# Tuning a nanobody against an Acetobacteraceae kinase

The target is a predicted kinase from Acetobacteraceae, possibly a single domain of it. The site spans its N-terminal loop and neighbouring helices, strands and loops.

Target sequence: MSSLFSSNPKSLRIIGDVHGDWHAFKHAVHTNHFIIQLGDLVDYGAESGKVMALMLKVIEEKRGLFLIGNHDRKLGLVLKGHKPRIDNALNETIEQINSHHDKELPEKIIHALEQAPAWIVLKKLIFVHAGFHTRMLTEQPPLNPLAQINPLLSRALYGETSNKLYKSGYPVRKLKWVNHIPEGYTLYCGHDCRSTDGRPWVRKGYAGGTAIFMDTGASKGGHLSWVDITL

Starting binder, a 120-residue nanobody: DVQLVESGGGLVQPGGSLRLSCAASGFFSSILEMGWFRQAPGKEREFIGSIWIPGGKKFYAVSEKGRFTISRDNSKNTLYLQMNSLRPEDTAVYYCAALVLIFLLWTGYWGQGTLVTVSS

The two are predicted to dock like this:
Amino acid sequence: MSSLFSSNPKSLRIIGDVHGDWHAFKHAVHTNHFIIQLGDLVDYGAESGKVMALMLKVIEEKRGLFLIGNHDRKLGLVLKGHKPRIDNALNETIEQINSHHDKELPEKIIHALEQAPAWIVLKKLIFVHAGFHTRMLTEQPPLNPLAQINPLLSRALYGETSNKLYKSGYPVRKLKWVNHIPEGYTLYCGHDCRSTDGRPWVRKGYAGGTAIFMDTGASKGGHLSWVDITL
Amino acid sequence: DVQLVESGGGLVQPGGSLRLSCAASGFFSSILEMGWFRQAPGKEREFIGSIWIPGGKKFYAVSEKGRFTISRDNSKNTLYLQMNSLRPEDTAVYYCAALVLIFLLWTGYWGQGTLVTVSS
Repeated sequence: MSSLFSSNPKSLRIIGDVHGDWHAFKHAVHTNHFIIQLGDLVDYGAESGKVMALMLKVIEEKRGLFLIGNHDRKLGLVLKGHKPRIDNALNETIEQINSHHDKELPEKIIHALEQAPAWIVLKKLIFVHAGFHTRMLTEQPPLNPLAQINPLLSRALYGETSNKLYKSGYPVRKLKWVNHIPEGYTLYCGHDCRSTDGRPWVRKGYAGGTAIFMDTGASKGGHLSWVDITL
Repeated sequence: DVQLVESGGGLVQPGGSLRLSCAASGFFSSILEMGWFRQAPGKEREFIGSIWIPGGKKFYAVSEKGRFTISRDNSKNTLYLQMNSLRPEDTAVYYCAALVLIFLLWTGYWGQGTLVTVSS
């Protein structure tokens, strides 16, 4: 009877970008900590279908949840029949999902993505895929992050960008949002790969808050990273 | 804070049906689970069923499966309980409950309840 409301997790495992690295992700979810995965489960790696299936199992077992990342959202839009521009990485992800033995996997992925929060605030902890805005402390994330994008959701998915471009053609990312994290708060995010040695990169902002960057380059020549914290 | 408001209770004859609603409102990051409970006079509160929101999986008490159906409007924070083939022993106050992710922790909330009376 009381199991619905009988327990809070006493500890969290916070997992950064996975990008289809199923072997590393399988190891990362082997834990008694409640899992908060920070988004970008898919694309680039060879096993995005298996990664999604494993995340869904973690969710069904009530052992964790994930934040929606920009790659995950784009996958969700394509699976629902929308037609955004599809790059090679997303096309490979779609093929991996369609070849998976669970023929209901695409529908299960859509359902999970429609329920995934774009940000979470828990005590003085903030979880978001890409970037922070102070309104996230006072506004609810969208009920369905696959619905119409707005500036706050865009901040959560993409962070801050400028009109300058990397050599790859992507907009150069800004980190000015770190300076608005209030004192006493710690924010965990992915998206912006600032380390490849498996150790998250830590930055303190001018308002006294701290950001921890959990994207350490999984499937991009780096590593999948995770940290455990006690609540 | 979070509020849960049940509606749809009332007097119904044996064999009849009712549909209960529970609307969630207030400030929260996410609702993780919503469910229905009931409490007959002089008895302990009894679990009916729930839905784990992130994955959509439903759980039912064994005794209530088949007559009662839980559903959720994905576009709203509204949970439903469809009750069919009602019997006098189903007379109880029906409570909505939610496990909510909010500023502090996973926090459980209860509605104030809606009375269902099954009698001729």

All complexes here are modelled, and all binding outcomes are predicted rather than measured. Numbering is sequential along each chain, with no antibody scheme. Each step mutates the parent sequence, the best design so far.

## Step 1: Glu33Leu, Phe103Leu, Leu105Gly

Problem: With leucine in place of Glu33 and Phe103, and glycine in place of Leu105, is predicted binding worse?

Solution: Yes, worse. In the parent, Glu33 forms a salt bridge with target Lys62, while Phe103 and Leu105 meet target Val121, Lys123 and Asn8. The variant cannot be placed reliably and is dropped.

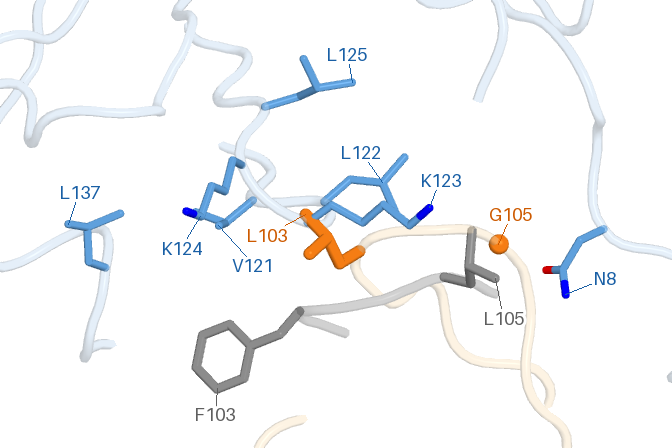
Leucine at 103 and glycine at 105, overlaid on the parent pose, with old side chains gray, new ones orange and target residues, including Asn8, Val121 and Lys123, blue. Dashes in these pictures mark polar contacts in a single prediction; the text counts only contacts that most of the models share.

## Step 2: Phe27Gln, Gly55Gln, Leu101Glu

Problem: If the binder carried glutamine in place of Phe27 and Gly55, and glutamate in place of Leu101, would modelled binding strengthen?

Solution: No, it would weaken, so the parent stays. Phe27 lies along target residues 138–140, and Leu101 against target Ile120. The new pose is uncertain, but a charge probably suits that greasy isoleucine poorly.

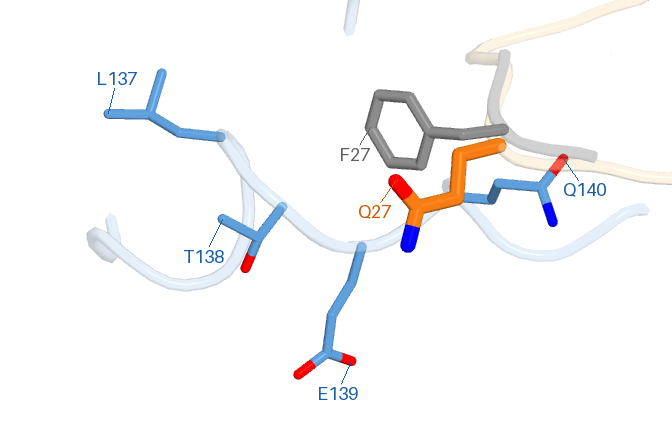
Glutamine in place of Phe27, overlaid on the parent pose near target Thr138, Glu139 and Gln140.

## Step 3: Lys57Gln, Phe59Leu, Leu104Asn

Problem: With glutamine in place of Lys57, leucine in place of Phe59 and asparagine in place of Leu104, how well does the nanobody bind?

Solution: Probably better, the prediction says, and all three carry forward. Gln57 meets target Glu60, where lysine had no lasting partner, and binder Ile53 gains a backbone hydrogen bond to target His111. These gains may outweigh position 59 losing target Lys62.

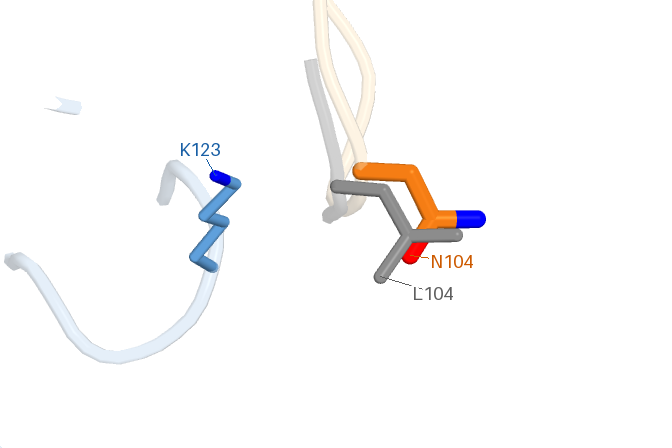
Asparagine in place of Leu104, near target Lys123.

## Step 4: Ser30Leu

Problem: Is leucine in place of Ser30 likely to hurt the interaction?

Solution: No, it is predicted to help, and it is kept. Serine made no consistent contact, whereas leucine reaches target Pro117, plausibly burying nonpolar surface. Binder Glu33 also gains hydrogen bonds to target Ser2 and Ser3, while Phe27 loses target Glu139.

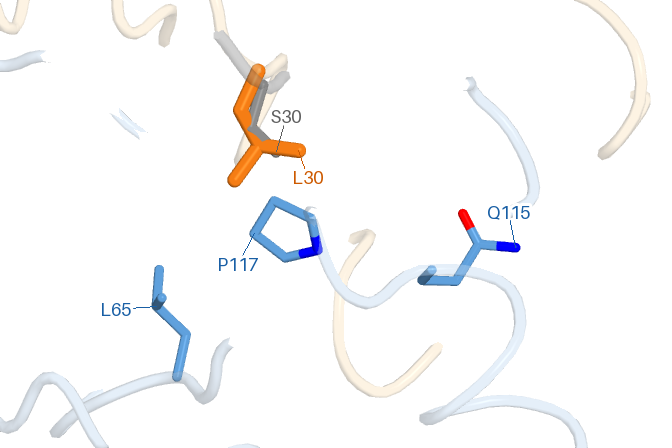
Leucine in place of Ser30, near target Leu65, Gln115 and Pro117.

## Step 5: Glu33Asp

Problem: True or false: aspartate in place of Glu33 makes a weaker binder.

Solution: False; predicted binding barely shifts, and the parent stays. The shorter acid loses the hydrogen bonds to target Ser2 and Ser3 but retains target Leu4 and the Lys62 salt bridge, suggesting that charge matters more than reach.

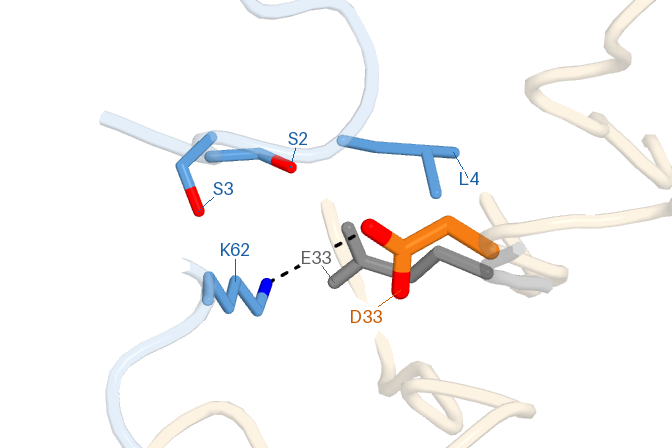
Aspartate in place of Glu33, near target Ser2, Ser3, Leu4 and Lys62.

## Step 6: Leu32Gln, Pro54Val, Leu59Lys

Problem: Would one anticipate weaker binding with glutamine in place of Leu32, valine in place of Pro54 and lysine in place of Leu59?

Solution: Yes, far weaker binding is predicted, and the parent stays. No dependable pose emerges. Leu59 rested on target Met1, while Leu32 and Pro54 only grazed the target, so those two may serve to shape the binder's loops.

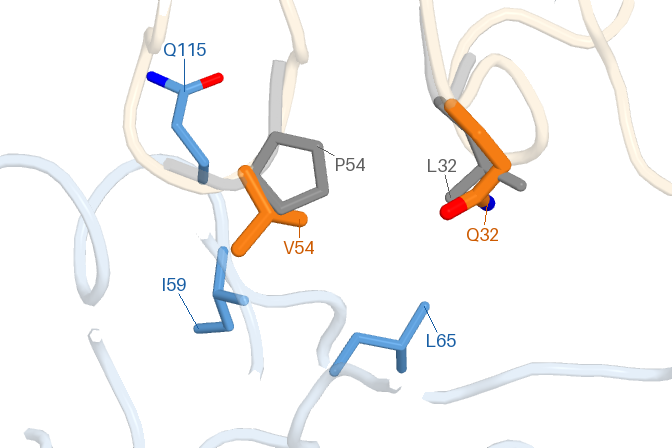
Valine at 54 and glutamine at 32, overlaid on the parent pose near target Ile59, Leu65 and Gln115.

## Step 7: Ser29Asp, Ile31Leu, Trp106Arg

Problem: Is a variant with aspartate in place of Ser29, leucine in place of Ile31 and arginine in place of Trp106 going to bind worse?

Solution: Yes, far worse by prediction, so it is dropped. Trp106 covered target Asn8, Pro9 and Phe34; arginine merely brushes Asn8. Asp29 meets target Val121, and position 31 stays unengaged. The lost ring is a likely cause, though untested alone.

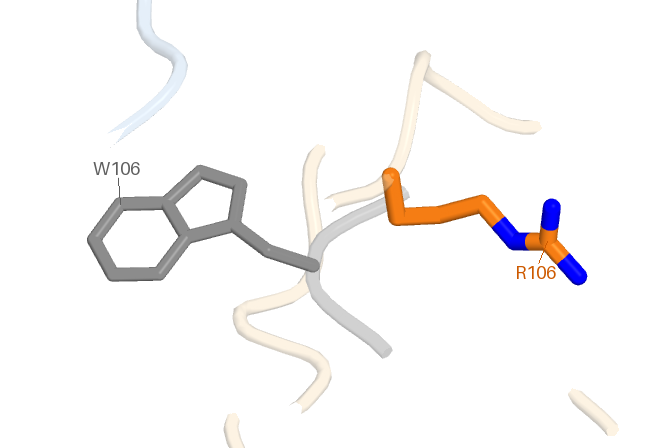
Arginine in place of Trp106, with the parent overlaid on the new pose.

## Step 8: Gly26Leu, Ile53Val, Phe103Leu

Problem: With leucine in place of Gly26 and Phe103, and valine in place of Ile53, would computed binding get stronger?

Solution: No, it would weaken, and the parent stays. Position 103 loses its hold on target Leu137 and Thr138, and position 26 trades a backbone hydrogen bond with target Gln140 for packing. Either could contribute; position 53 remains peripheral.

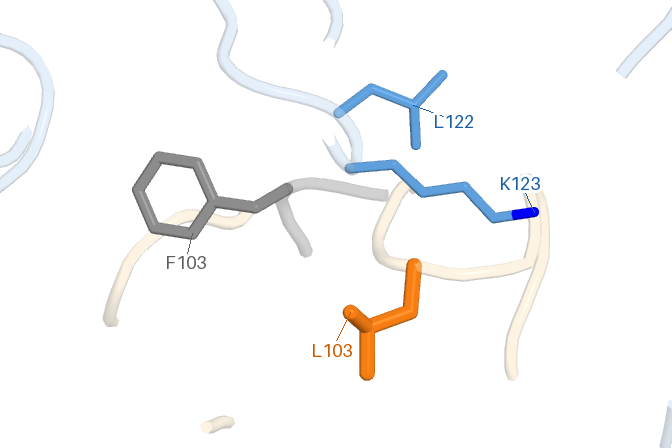
Leucine in place of Phe103 near target Leu122 and Lys123, with the parent overlaid on the new pose.

## Step 9: Tyr109Leu

Problem: With leucine in place of Tyr109, how well does the nanobody bind?

Solution: About as well as before, by prediction, so tyrosine stays. It only skims target Phe5, and leucine finds no stable partner, so little seems at stake here.

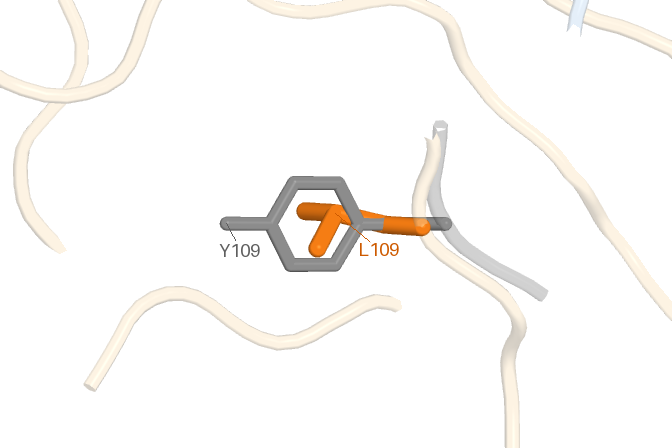
Leucine in place of Tyr109.

## Step 10: Trp52Arg, Phe103Asn, Gly108Ile

Problem: Are arginine in place of Trp52, asparagine in place of Phe103 and isoleucine in place of Gly108 likely to hurt?

Solution: Yes, predicted binding suffers badly, and the parent stays. Trp52 lay against target Ile59 and Lys62, hydrogen bonding to the former's backbone. Arginine might repel that lysine, and asparagine offers less packing surface than Phe103, but the pose is too uncertain to tell.

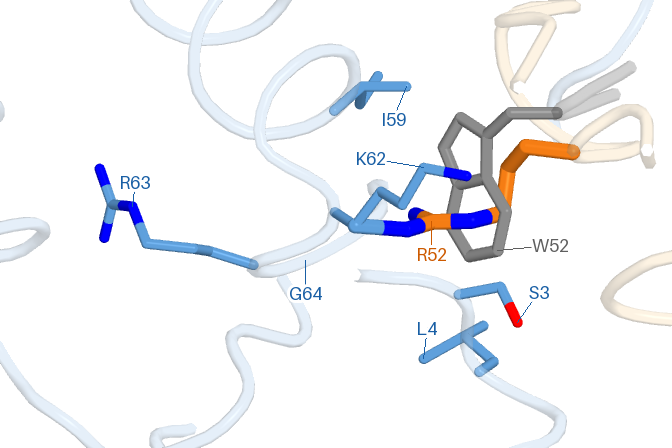
Arginine in place of Trp52, near target Ile59, Lys62 and Arg63.

## Step 11: Ile102Thr

Problem: True or false: threonine in place of Ile102 makes a weaker binder.

Solution: False, it is predicted to bind far more strongly and becomes the parent. Isoleucine had no persistent contact, threonine just grazes target Val121, and binder Glu33 loses its hydrogen bonds to target Ser2 and Ser3. The contacts do not explain this gain.

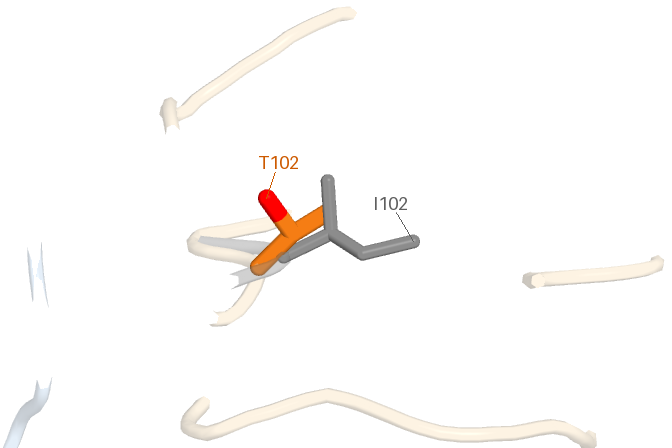
Threonine in place of Ile102.

## Step 12: Gln57Gly, Leu99Phe, Trp106Asn

Problem: Would one anticipate weaker binding with glycine in place of Gln57, phenylalanine in place of Leu99 and asparagine in place of Trp106?

Solution: Yes, weaker binding is expected, and the parent stays. Position 57 releases target Glu60, position 106 releases target Asn8, Pro9 and Phe34, and the pose shifts. Phe99 keeps target Phe5 and adds Ser6, apparently too little to compensate.

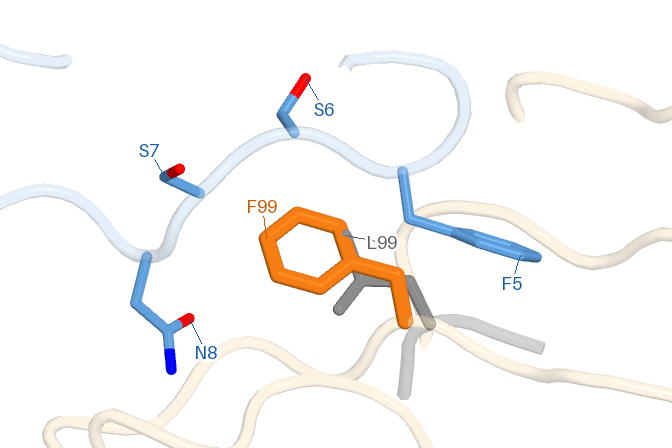
Phenylalanine in place of Leu99, near target Phe5 through Asn8.

## Step 13: Phe28Ile, Trp52Arg, Pro54Ser

Problem: Is a variant with isoleucine in place of Phe28, arginine in place of Trp52 and serine in place of Pro54 going to bind worse?

Solution: Yes, far worse by prediction, so it is dropped. Its placement is unresolved. Phe28 hydrogen bonded to target Gln140 through backbone, which isoleucine could in principle preserve, so suspicion falls more on losing Trp52's packing or Pro54's rigidity.

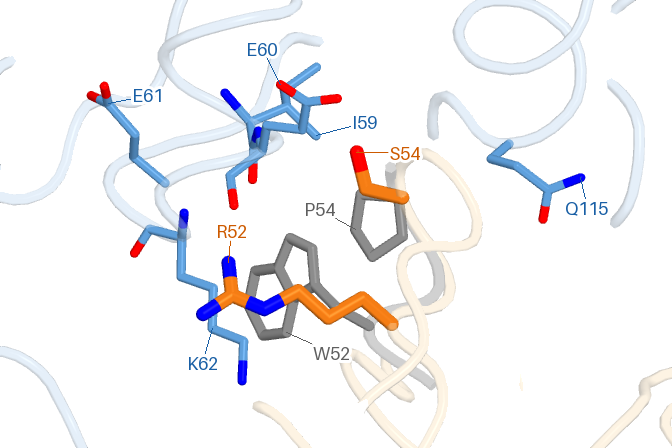
Serine at 54 and arginine at 52, overlaid on the parent pose near target Ile59, Lys62 and Gln115.

## Step 14: Phe27Asn, Pro54Asn, Gly56Asn

Problem: If the binder carried asparagine in place of Phe27, Pro54 and Gly56, would modelled binding strengthen?

Solution: No, it would weaken sharply, and the parent stays. Asn54 gains hydrogen bonds to the target backbone at Phe66 and Ala112, and Asn56 meets target Lys108. However, position 27 largely disengages, and binder Trp52 and Arg72 lose hydrogen bonds to target Ile59 and Gln115. The new contacts seem a poor exchange.

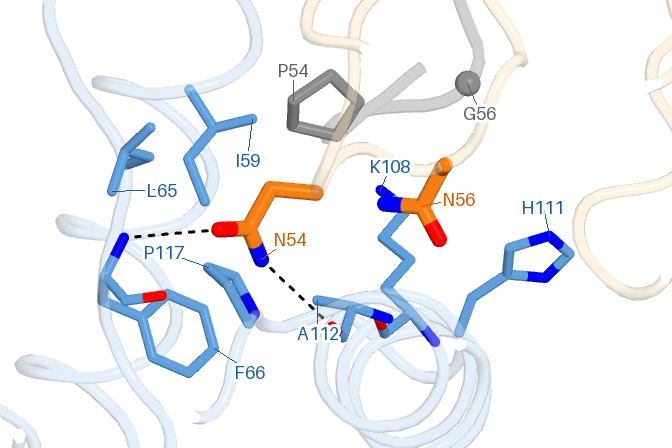
Asparagine in place of Pro54 and Gly56, near target Ile59, Phe66, Lys108 and Ala112.

## Step 15: Leu99Tyr, Phe103Ile, Leu105Gln

Problem: With tyrosine in place of Leu99, isoleucine in place of Phe103 and glutamine in place of Leu105, how well does the nanobody bind?

Solution: Probably better, the prediction says, and all three are kept. Position 99 moves from target Phe5 to Ser3 and Leu4. Ile103 keeps target Val121, loses Leu137 and pairs backbones with Lys123, perhaps because isoleucine favors extended strands. Position 105 remains marginal, and no mutation can take sole credit.

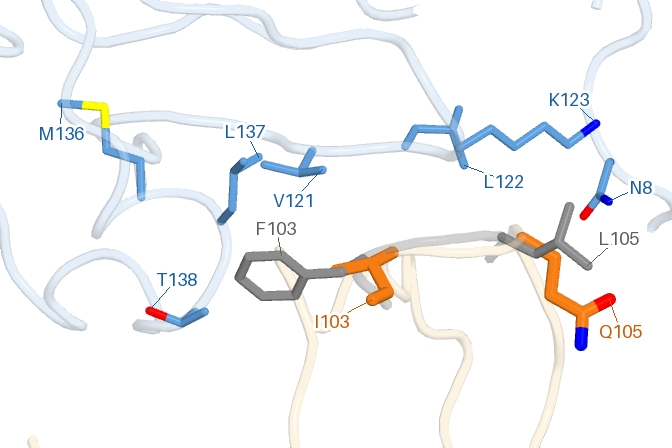
Isoleucine at 103 and glutamine at 105, near target Asn8, Val121 and Lys123.

## The resulting design

The step 15 variant is the overall best, with a confidently modelled interface and far better predicted binding than the start. It combines the mutations of steps 3, 4, 11 and 15.

Final sequence: DVQLVESGGGLVQPGGSLRLSCAASGFFSLILEMGWFRQAPGKEREFIGSIWIPGGQKLYAVSEKGRFTISRDNSKNTLYLQMNSLRPEDTAVYYCAAYVLTINQWTGYWGQGTLVTVSS

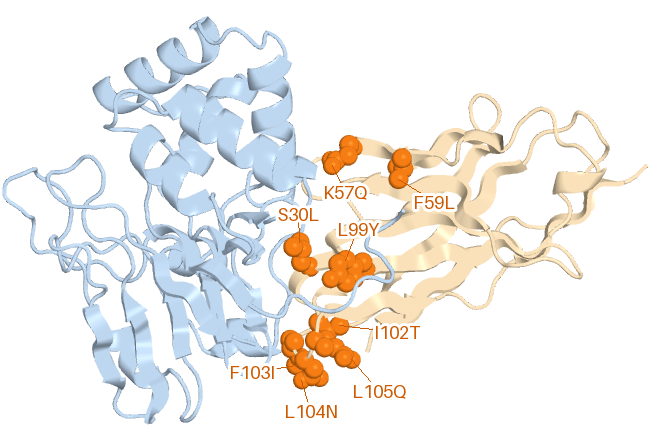
The final complex, with the target pale blue, the binder pale orange and side chains that differ from the start as orange spheres.

## What this target wants

The predictions favor aromatic anchors: Trp52 against target Ile59 and Lys62, Trp106 over target Pro9 and Phe34, and Phe27 along target residues 138–140. Framework Phe37 and Trp110, never varied, cover target Phe5. Aliphatic side chains suit the nonpolar patches, with Leu30 on target Pro117, and Leu101 and Ile103 along the target's 120–122 strand.

The best-ranked design also places an acid at 33 beside target Lys62, Gln57 against target Glu60 and Tyr99 on the target's N-terminal loop. Only Leu30 and Thr102 improve predicted binding as isolated mutations, the latter for unclear reasons.

The predictions disfavor variants that swap the aromatic anchors for polar or charged residues, put a charge at 101, or replace Pro54, though each of these warnings comes from mutations made in combination.